Teaching an antibody Fv to grip an acidic loop: a mutation-by-mutation walkthrough

The target is the PucR C-terminal helix-turn-helix domain-containing protein from Actinomycetes; helix-turn-helix domains typically bind DNA. The binder is an antibody Fv, a heavy variable domain (H:) paired with a light one (L:).

Target sequence: MALVRHREGGIAGLVAPAEADAHARELLGPLGGSAPLTETLRTWLSLHGSWDRTAAALSVHRNTVRQRITRCATLLDADLDDPDVRMELWFALGRTDPPG
Starting binder, heavy then light chain: VH: DVQLQESGPSLVKPSQTLSLTCSVTGDVGFPQSWSWIRKFPGNRLEYMGYVTYSGKTEYNPSLKSRISITRDTSKNQYYLDLNSVTTEDTATYYCANKYGSYWGQGTLVTVSA VL: DIVLTQSPATLSVTPGNSVSLSCRASQSVGLILHWYQQKSHESPRLLIKAADYRMSGIPSRFSGSGSGTDFTLSINSVETEDFGMYFCQQQDSFPYTFGGGTKLEIK

The predicted pose of the binder on its target:
Amino acid sequence: MALVRHREGGIAGLVAPAEADAHARELLGPLGGSAPLTETLRTWLSLHGSWDRTAAALSVHRNTVRQRITRCATLLDADLDDPDVRMELWFALGRTDPPG
Amino acid sequence: DVQLQESGPSLVKPSQTLSLTCSVTGDVGFPQSWSWIRKFPGNRLEYMGYVTYSGKTEYNPSLKSRISITRDTSKNQYYLDLNSVTTEDTATYYCANKYGSYWGQGTLVTVSA
Amino acid sequence: DIVLTQSPATLSVTPGNSVSLSCRASQSVGLILHWYQQKSHESPRLLIKAADYRMSGIPSRFSGSGSGTDFTLSINSVETEDFGMYFCQQQDSFPYTFGGGTKLEIK
């Protein structure tokens, strides 16, 4: 029985899964596994940084979204208006399980 | 290890341009915004401004007409230009990432005739 | 600009005792308030960010609390290496600003 190695397609297939998972955990660690922060960040990124659409999707006030996103940026040491930063976070968020 | 090192002149004459370089070594991993901060005699700290990884800048309004922060990402270097200096610009100048996790050791710049 | 007022300006303490340092903002900064330590001839060292997040490598005797306009840095059982300057910084509203500092010195 030969050992079979599998690679995912796309960019995920170019990165070793264990290294990608470890990187995501290190990058997102400062959020402390906070479900509100992580869910808000993921939703906000998916909606292209829209405050109103994110607030609607999460059923919270837009000021709550702003406070959570500002706290995420600060904890992560990340300028969330930078498209390169958004790309790195989106990839990392795709490696993590739902809030723990 | 991530290390930041400021370099440039320690003495600048009034009305000249103060130019400093921040050299960053080591793996920062995550794209960073880089800032310049100065500490005046008497322990007052001032956040001068920053440049994002993509090249956008924010400058303290008190310095807006005199300050320029630029970058060369291929060299991992970040530059401060402060025009038309006076003796009131005498300070220790630091580079740091925007949120302050990494700092250079600082360089004292004296503005004197 | 948001003004940060730190008190006291100087705090004399015997090692082993606990202290609290205050930072008050002229308007709300939410939770976006950081604490730095700076010893003579050294760069600032980030201790606490976002009011209460202790940075990796910072001893657990340091803790931060507060929100809005009133913030506290607490040092339980001060050690001799803790003496130096402490600054708060807000990053809620640009330009980001620092407090004037509290000097922690041996009594």

Numbering runs sequentially along each chain as shown, so it won't match the usual antibody schemes. Residues with H: or L: belong to the binder; all others belong to the target. Every pose and every effect on binding here is computed by a structure prediction model, not measured at the bench, and whether any of these designs really binds is unknown.

The starting design straddles two kinds of surface. The heavy chain faces a strongly acidic stretch, Asp77 to Asp84 with Glu88 beyond it. There H:Asn97 and H:Ser101 hydrogen-bond to Asp77, H:Lys98 pairs with Asp79, and the backbones of H:Tyr53 and H:Ser54 reach Asp82. H:Phe30 lies against Leu27, Ala78, Glu88 and Leu89. The light chain covers a more basic side: L:Asp92 pairs with Arg66, L:Asp52 pairs with Arg71, and the L:Lys49 side chain hydrogen-bonds to the backbone of Thr74 and Leu75. Each variant below is made from the best design so far, which I call the parent.

1. The first variant combines L:A50Y and L:Y53M, both in CDR-L2. In the parent, L:Ala50 hydrogen-bonds to Arg71 through its own backbone and rests on Thr74, while L:Tyr53 covers Pro30 and Leu75. Predicted affinity is lower, so the parent stays. L:Tyr50 now contacts Thr70 and L:Met53 sits over Thr70, Arg71 and Thr74, leaving Pro30 and Leu75 uncovered. H:Tyr99 also lets go of Ala73 and Thr74. A likely reason is that the bulkier residue at 50 disturbs a snug fit, but the two mutations can't be separated.

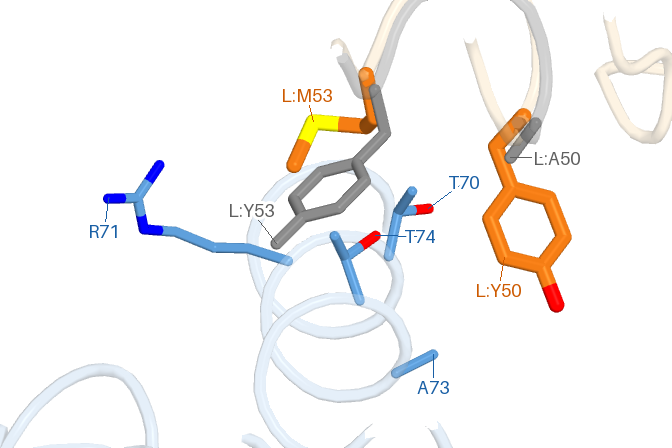
L:A50Y and L:Y53M near target Thr70, Arg71, Ala73 and Thr74, with the old binder laid onto the new pose; old side chains are gray, new ones orange and target residues blue. Only one of the repeated predictions is pictured each time, with dashes for its possible hydrogen bonds; only those that persist from model to model count as bonds in the text.

2. Next come H:Y50I and L:D92N. H:Tyr50 only grazes Asp79, whereas L:Asp92 forms a salt bridge with Arg66. The predicted effect is strongly negative, and the parent is kept. The model finds no placement it trusts, so there are no new contacts to describe. Asn has no charge to offer Arg66, which may account for part of the loss, though H:Y50I could contribute too.

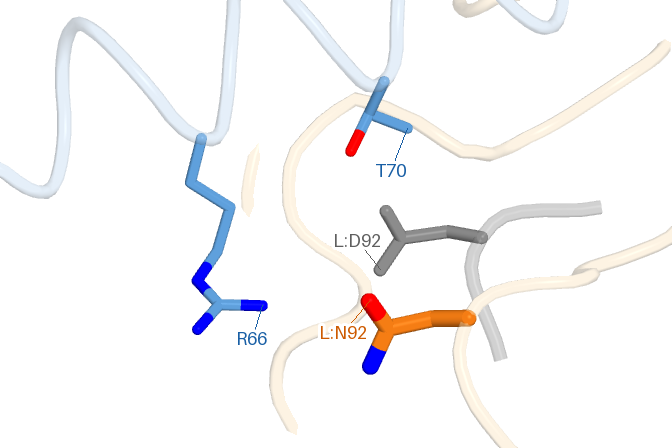
L:D92N beside target Arg66 and Thr70.

3. This variant joins H:F30P, H:Y50R and L:D92N. H:Phe30 lies on Leu27, Ala78, Glu88 and Leu89; H:Tyr50 again has only a marginal contact with Asp79, and L:Asp92 holds Arg66. The combination is predicted to be highly deleterious, and the parent is unchanged. Once more the pose is too uncertain to read. Losing both the aromatic ring at H:30 and the negative charge at L:92 plausibly hurts, but nothing here assigns shares of the blame.

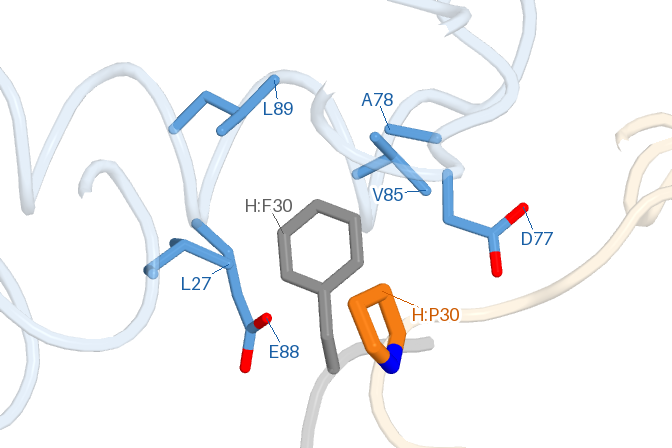
H:F30P near target Leu27, Asp77, Ala78, Val85, Glu88 and Leu89.

4. H:Q32T and H:S33N change two neighbours in CDR-H1. H:Gln32 lightly touches Asp77 and H:Ser33 lightly touches Asp79. Together they are predicted to be neutral, and the parent is retained. H:Thr32 remains a light touch, while H:Asn33 settles against Asp79. H:Tyr53 and H:Ser54 lose their contacts with Asp82 and Asp84. Perhaps small polar swaps simply add little beside these acids.

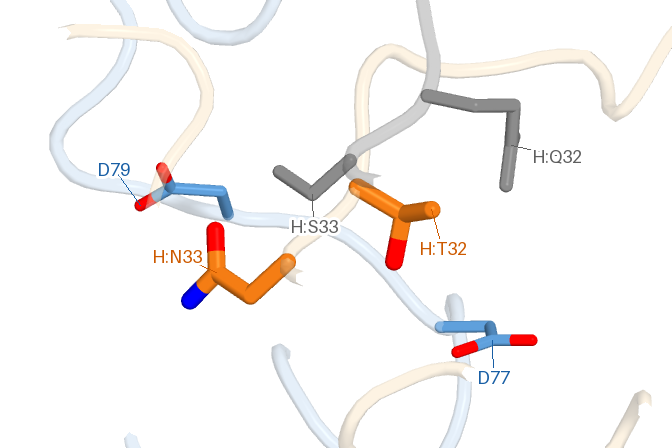
H:Q32T and H:S33N near target Asp77 and Asp79.

5. H:S101T is a single mutation in CDR-H3, where H:Ser101 hydrogen-bonds to Asp77. Predicted affinity is essentially unchanged, so the parent stays. H:Thr101 keeps the bond to Asp77, and the H:Tyr99 side chain gains one to the backbone of Ala78. Both Ser and Thr carry a hydroxyl, which probably explains why the swap is tolerated.

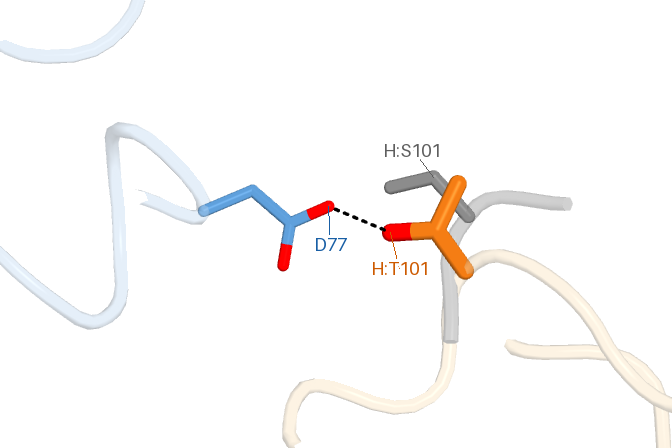
H:S101T beside target Asp77.

6. Here H:F30Y is paired with H:N97R. H:Phe30 covers Leu27, Ala78, Glu88 and Leu89, and H:Asn97 hydrogen-bonds to Asp77. The pair is expected neither to help nor to hurt, and the parent carries on. H:Tyr30 keeps most of its packing and hydrogen-bonds to the backbone of Leu76; H:Arg97 forms a salt bridge with Asp77, and H:Lys56 forms one with Asp81. The contacts look richer, and they don't explain why the prediction stays flat.

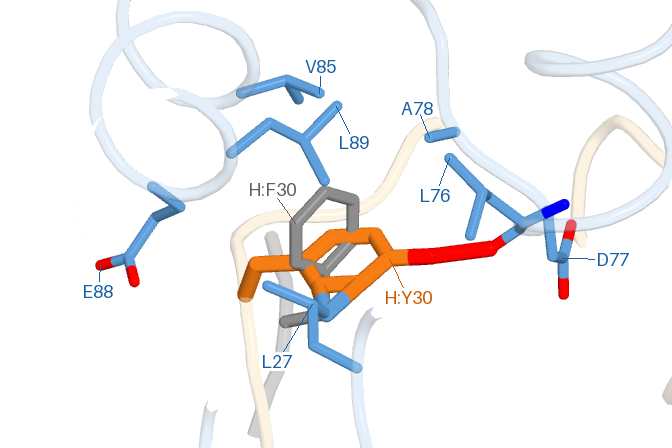
H:F30Y near target Leu27, Leu76, Asp77, Ala78, Val85, Glu88 and Leu89.

7. H:Y99H is tried with L:Y53M. H:Tyr99 spreads over Ala73, Thr74, Asp77 and Ala78, and L:Tyr53 over Pro30 and Leu75. This variant is expected to hurt binding, so neither mutation is carried forward. H:His99 shifts toward Asp77, Ala78 and Asp79, with hydrogen bonds to the backbone of the last two; L:Met53 moves to Arg71 and Thr74. H:Asp27 also ends up near Glu26, a like-charge pairing. The smaller ring at H:99 gives up Ala73 and Thr74, a plausible cost, but L:Y53M shares the responsibility.

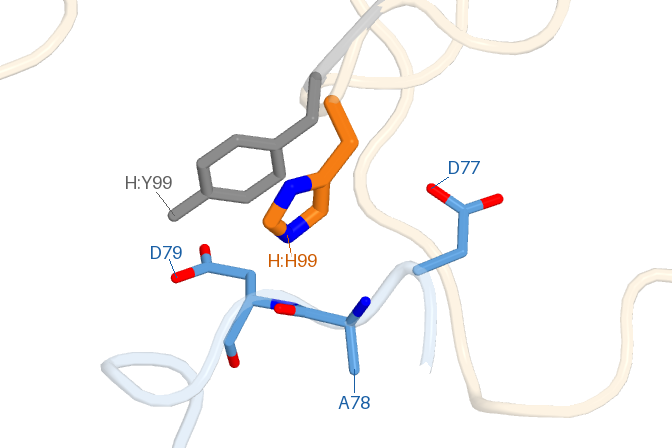
H:Y99H near target Asp77, Ala78 and Asp79, with the old binder laid onto the new pose.

8. H:Y53W and H:K98S both alter the side facing the acids. H:Tyr53 hydrogen-bonds to Asp82 through its backbone and lies on Asp84; H:Lys98 forms a salt bridge with Asp79. Predicted affinity is much lower, and the parent holds. No reliable pose emerges. Ser can't replace the positive charge of Lys opposite Asp79, a likely contributor, though the effect of H:Y53W alone is unknown.

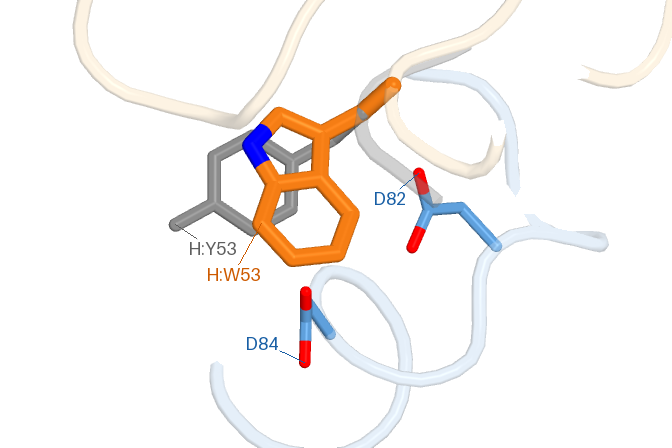
H:Y53W near target Asp82 and Asp84.

9. Three mutations arrive together: H:F30Y, H:T52A and L:A50K. H:Phe30 has the packing described above, H:Thr52 just reaches Asp79 and Asp82, and L:Ala50 uses its backbone to hold Arg71 while resting on Thr74. The set is predicted to be strongly deleterious, and the parent survives again. The placement is too uncertain to list contacts. Putting Lys close to Arg71 invites charge repulsion, which may matter here, but the variant doesn't isolate it.

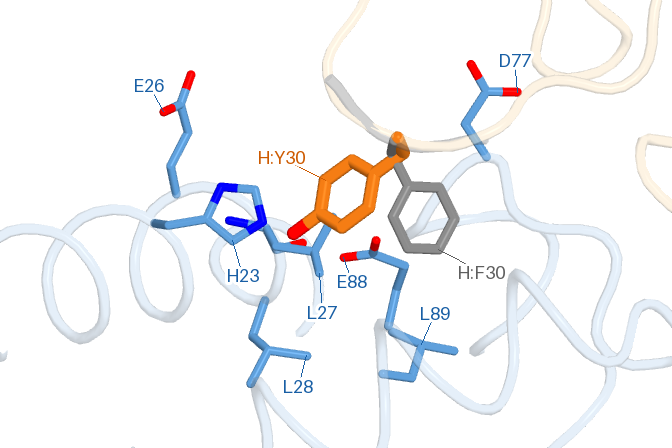
H:F30Y near target His23, Glu26, Leu27, Leu28, Asp77, Glu88 and Leu89, with the variant laid onto the earlier design's pose.

10. H:Q32K is a single mutation at a CDR-H1 position where Gln makes only a slight contact with Asp77. Predicted affinity is higher, and H:Lys32 becomes part of the parent. The new side chain forms a salt bridge with Asp77 and hydrogen-bonds to its backbone. H:Tyr53 and H:Ser54 lose contacts with Asp82 and Asp84, yet the balance is favorable. The natural inference is that a positive charge suits this crowd of acids.

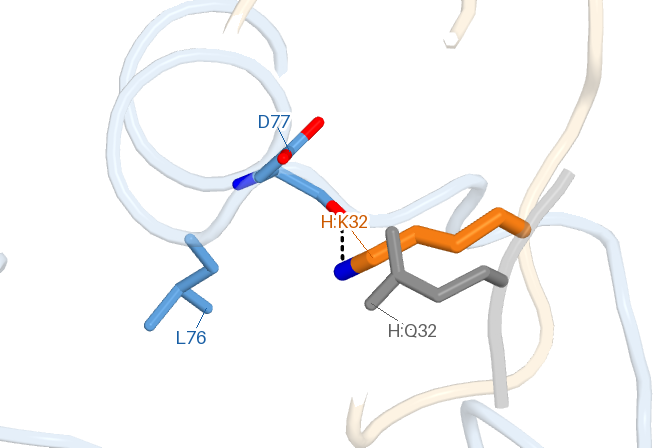
H:Q32K near target Leu76 and Asp77.

11. L:L31T and L:I32Q replace two greasy CDR-L1 residues with polar ones. L:Leu31 lies on Arg71, and L:Ile32 on Thr70 and Arg71. The predicted effect is positive, so both mutations join the parent. L:Thr31 now hydrogen-bonds to Arg71; L:Gln32 hydrogen-bonds to Thr74 and still covers Thr70. Polar side chains probably suit this polar patch better, although the pair doesn't show how much each one gives.

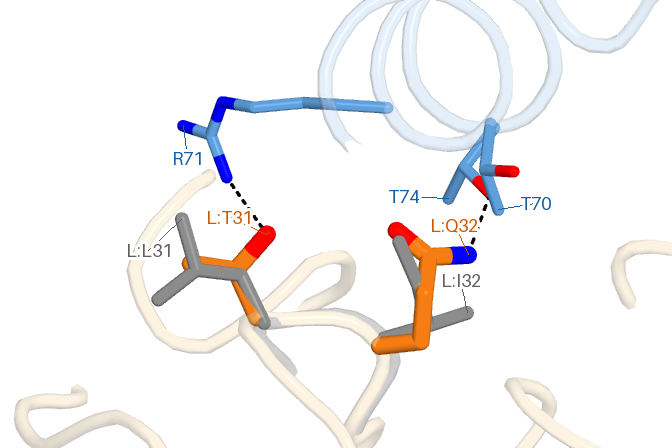
L:L31T and L:I32Q near target Thr70, Arg71 and Thr74.

12. H:P31I changes the residue just before the new lysine. In the parent, H:Pro31 sits against Val85. On its own the mutation is predicted to be neutral, and the parent keeps its proline. H:Ile31 turns to Asp77, while H:Lys32 gives up its hydrogen bond to the Asp77 backbone and gains a salt bridge with Asp82. H:Tyr53 picks up Asp82 and Pro83. Gains and losses may roughly cancel.

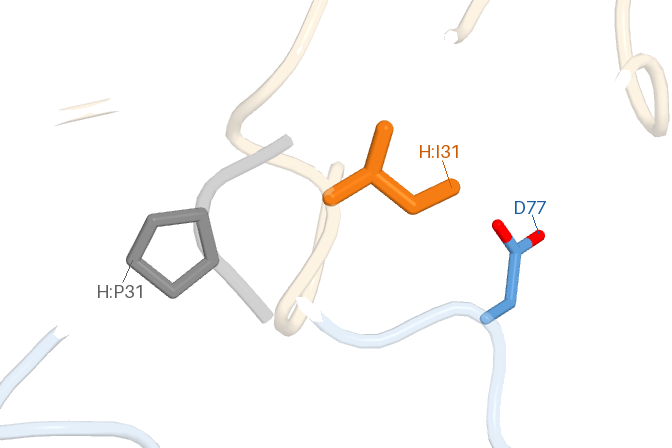
H:P31I near target Asp77, with the old binder laid onto the new pose.

13. L:Q32M tests one of the new light-chain residues alone. L:Gln32 lies on Thr70 and hydrogen-bonds to Thr74. Predicted affinity is lower, so Gln stays. L:Met32 covers both Thr70 and Thr74 but makes no hydrogen bond. The lost polar contact is the likely cause, since packing is not reduced.

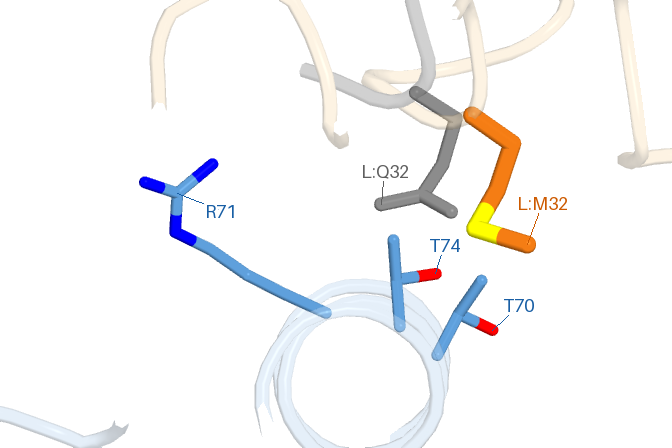
L:Q32M near target Thr70, Arg71 and Thr74.

14. L:Y53W swaps one aromatic residue for a larger one, at the position covering Pro30 and Leu75. It is predicted to be deleterious, and L:Tyr53 remains. L:Trp53 touches the same two residues, so the contacts don't explain the drop; the extra bulk may fit less comfortably.

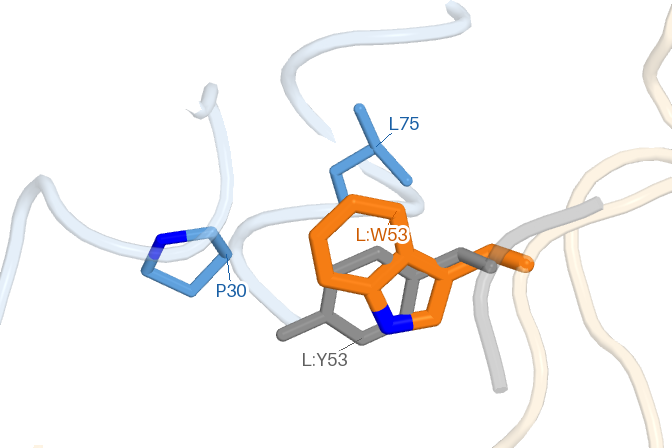
L:Y53W near target Pro30 and Leu75.

15. This variant combines H:P31I, H:S33D and H:S101T. H:Pro31 touches Val85, H:Ser33 hydrogen-bonds to Asp79, and H:Ser101 hydrogen-bonds to Asp77. The trio is expected to help, and all three mutations enter the parent. H:Ile31 lies on Asp77 and H:Thr101 keeps its bond there. H:Lys32 gains salt bridges with Asp82 and Asp84, while H:Phe30 drops Leu27, Ala78 and Leu89. H:Asp33 sits against Asp79, a like-charge contact that would normally look unfavorable. The stronger lysine pairing may outweigh it, but the contacts don't show which mutation matters most.

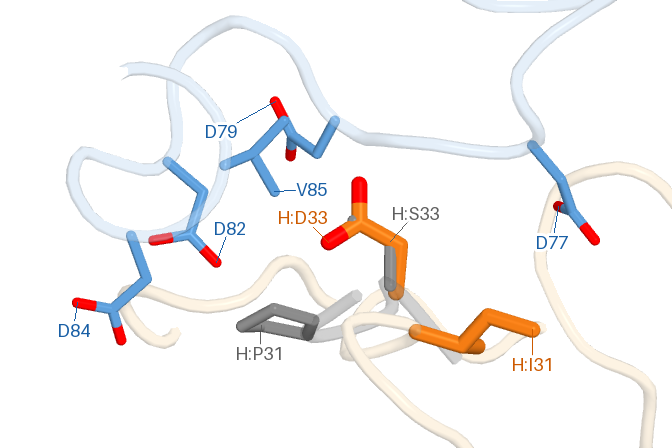
H:P31I and H:S33D near target Asp77, Asp79, Asp82, Asp84 and Val85.

16. H:Y53H, L:Q32T and L:Y53S come as a set. H:Tyr53 now lies across Asp79, Asp81, Asp82 and Pro83, and its side chain hydrogen-bonds to the backbone of Asp81. L:Gln32 holds Thr70 and Thr74, and L:Tyr53 covers Pro30 and Leu75. Predicted affinity falls sharply, and the parent is kept. H:His53 hydrogen-bonds to Asp79 but covers less; L:Thr32 and L:Ser53 make only slight contacts, and L:Lys49 loses the Leu75 backbone. All three replacements are smaller, so lost coverage is the probable theme, with no way to rank them.

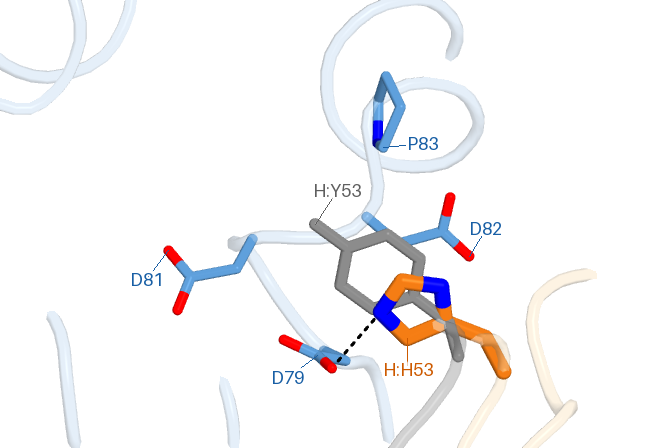
H:Y53H near target Asp79, Asp81, Asp82 and Pro83.

17. L:K49Q alters a framework residue whose side chain hydrogen-bonds to the backbone of Thr74 and Leu75 and lies on both. The mutation is predicted to be harmful, so Lys stays. L:Gln49 keeps Thr74 but loses Leu75. The shorter side chain probably can't serve both.

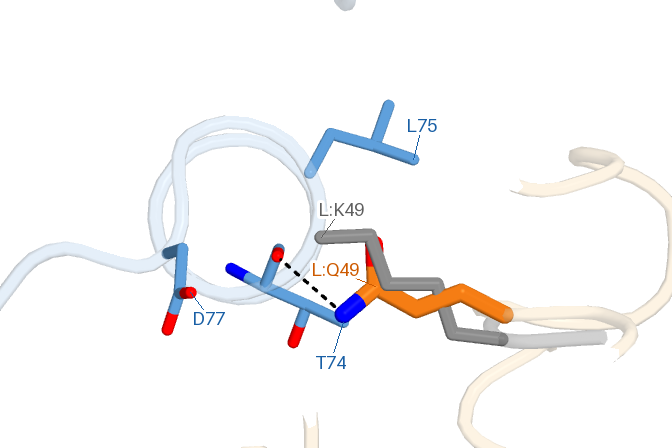
L:K49Q near target Thr74, Leu75 and Asp77.

18. H:I31E is combined with L:T31L and L:Q32I, which restore the original light-chain pair. H:Ile31 rests on Asp77, L:Thr31 hydrogen-bonds to Arg71, and L:Gln32 holds Thr70 and Thr74. The predicted effect is heavily negative, and the parent stands. H:Glu31 barely meets Asp77; L:Leu31 and L:Ile32 pack on the helix but lose both hydrogen bonds. A negative charge near Asp77 and the loss of light-chain polarity both fit the result, but their shares are unknown.

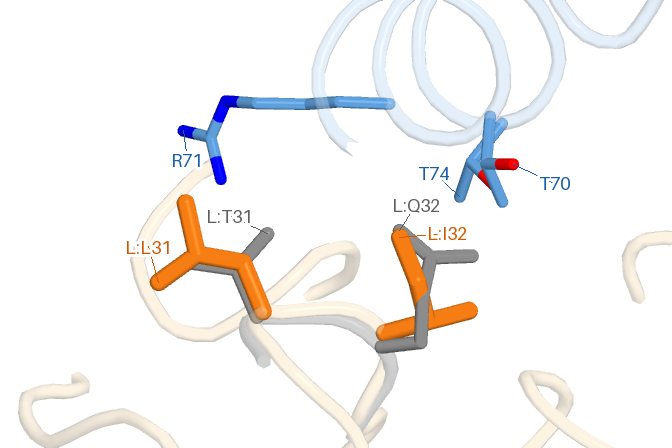
L:T31L and L:Q32I near target Thr70, Arg71 and Thr74.

The best design is therefore the parent from paragraph 15, carrying H:P31I, H:Q32K, H:S33D, H:S101T, L:L31T and L:I32Q. Its predicted affinity is much higher than that of the starting design, and its modelled interface is confident.

Final binder, heavy then light chain: VH: DVQLQESGPSLVKPSQTLSLTCSVTGDVGFIKDWSWIRKFPGNRLEYMGYVTYSGKTEYNPSLKSRISITRDTSKNQYYLDLNSVTTEDTATYYCANKYGTYWGQGTLVTVSA VL: DIVLTQSPATLSVTPGNSVSLSCRASQSVGTQLHWYQQKSHESPRLLIKAADYRMSGIPSRFSGSGSGTDFTLSINSVETEDFGMYFCQQQDSFPYTFGGGTKLEIK

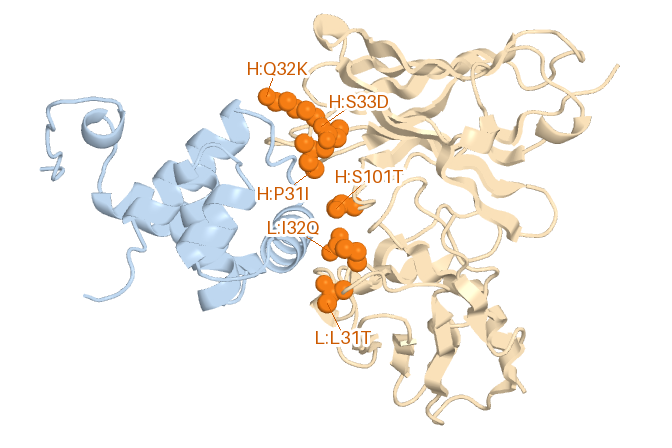
The whole final complex, with the target pale blue, the binder pale orange and the side chains that differ from the start shown as orange spheres.

So what does this target want? On the heavy side, the predictions favor a positive charge facing the acids. H:Lys32 is the clearest case, because it helps alone and ends up paired with Asp82 and Asp84. Charge isn't a guarantee, though: H:N97R gains a salt bridge with no predicted benefit in its pair. Small hydroxyl residues work at H:101 against Asp77. Broad aromatics look worth keeping at H:53 and H:99, though their replacements were only tried in combinations. H:30 appears to accept Phe or Tyr, with Pro doubtful. At H:31, Ile is tolerated and Glu is suspect; H:Asp33 is acceptable within its winning set, not a general rule.

On the light side, the predictions favor polar CDR-L1 residues over greasy ones, with Gln at L:32 best supported through Thr70 and Thr74. Keep Lys at L:49 for the Thr74 and Leu75 backbone, and Tyr at L:53 for Pro30 and Leu75, since even Trp is predicted to be worse. A small residue at L:50 seems wise, because the larger ones did poorly in combination. Acids at L:52 and L:92 match Arg71 and Arg66; L:52 was never varied, and L:D92N always came with other changes. Above all, avoid trading away matched charges, and be wary of shrinking several contact residues at once.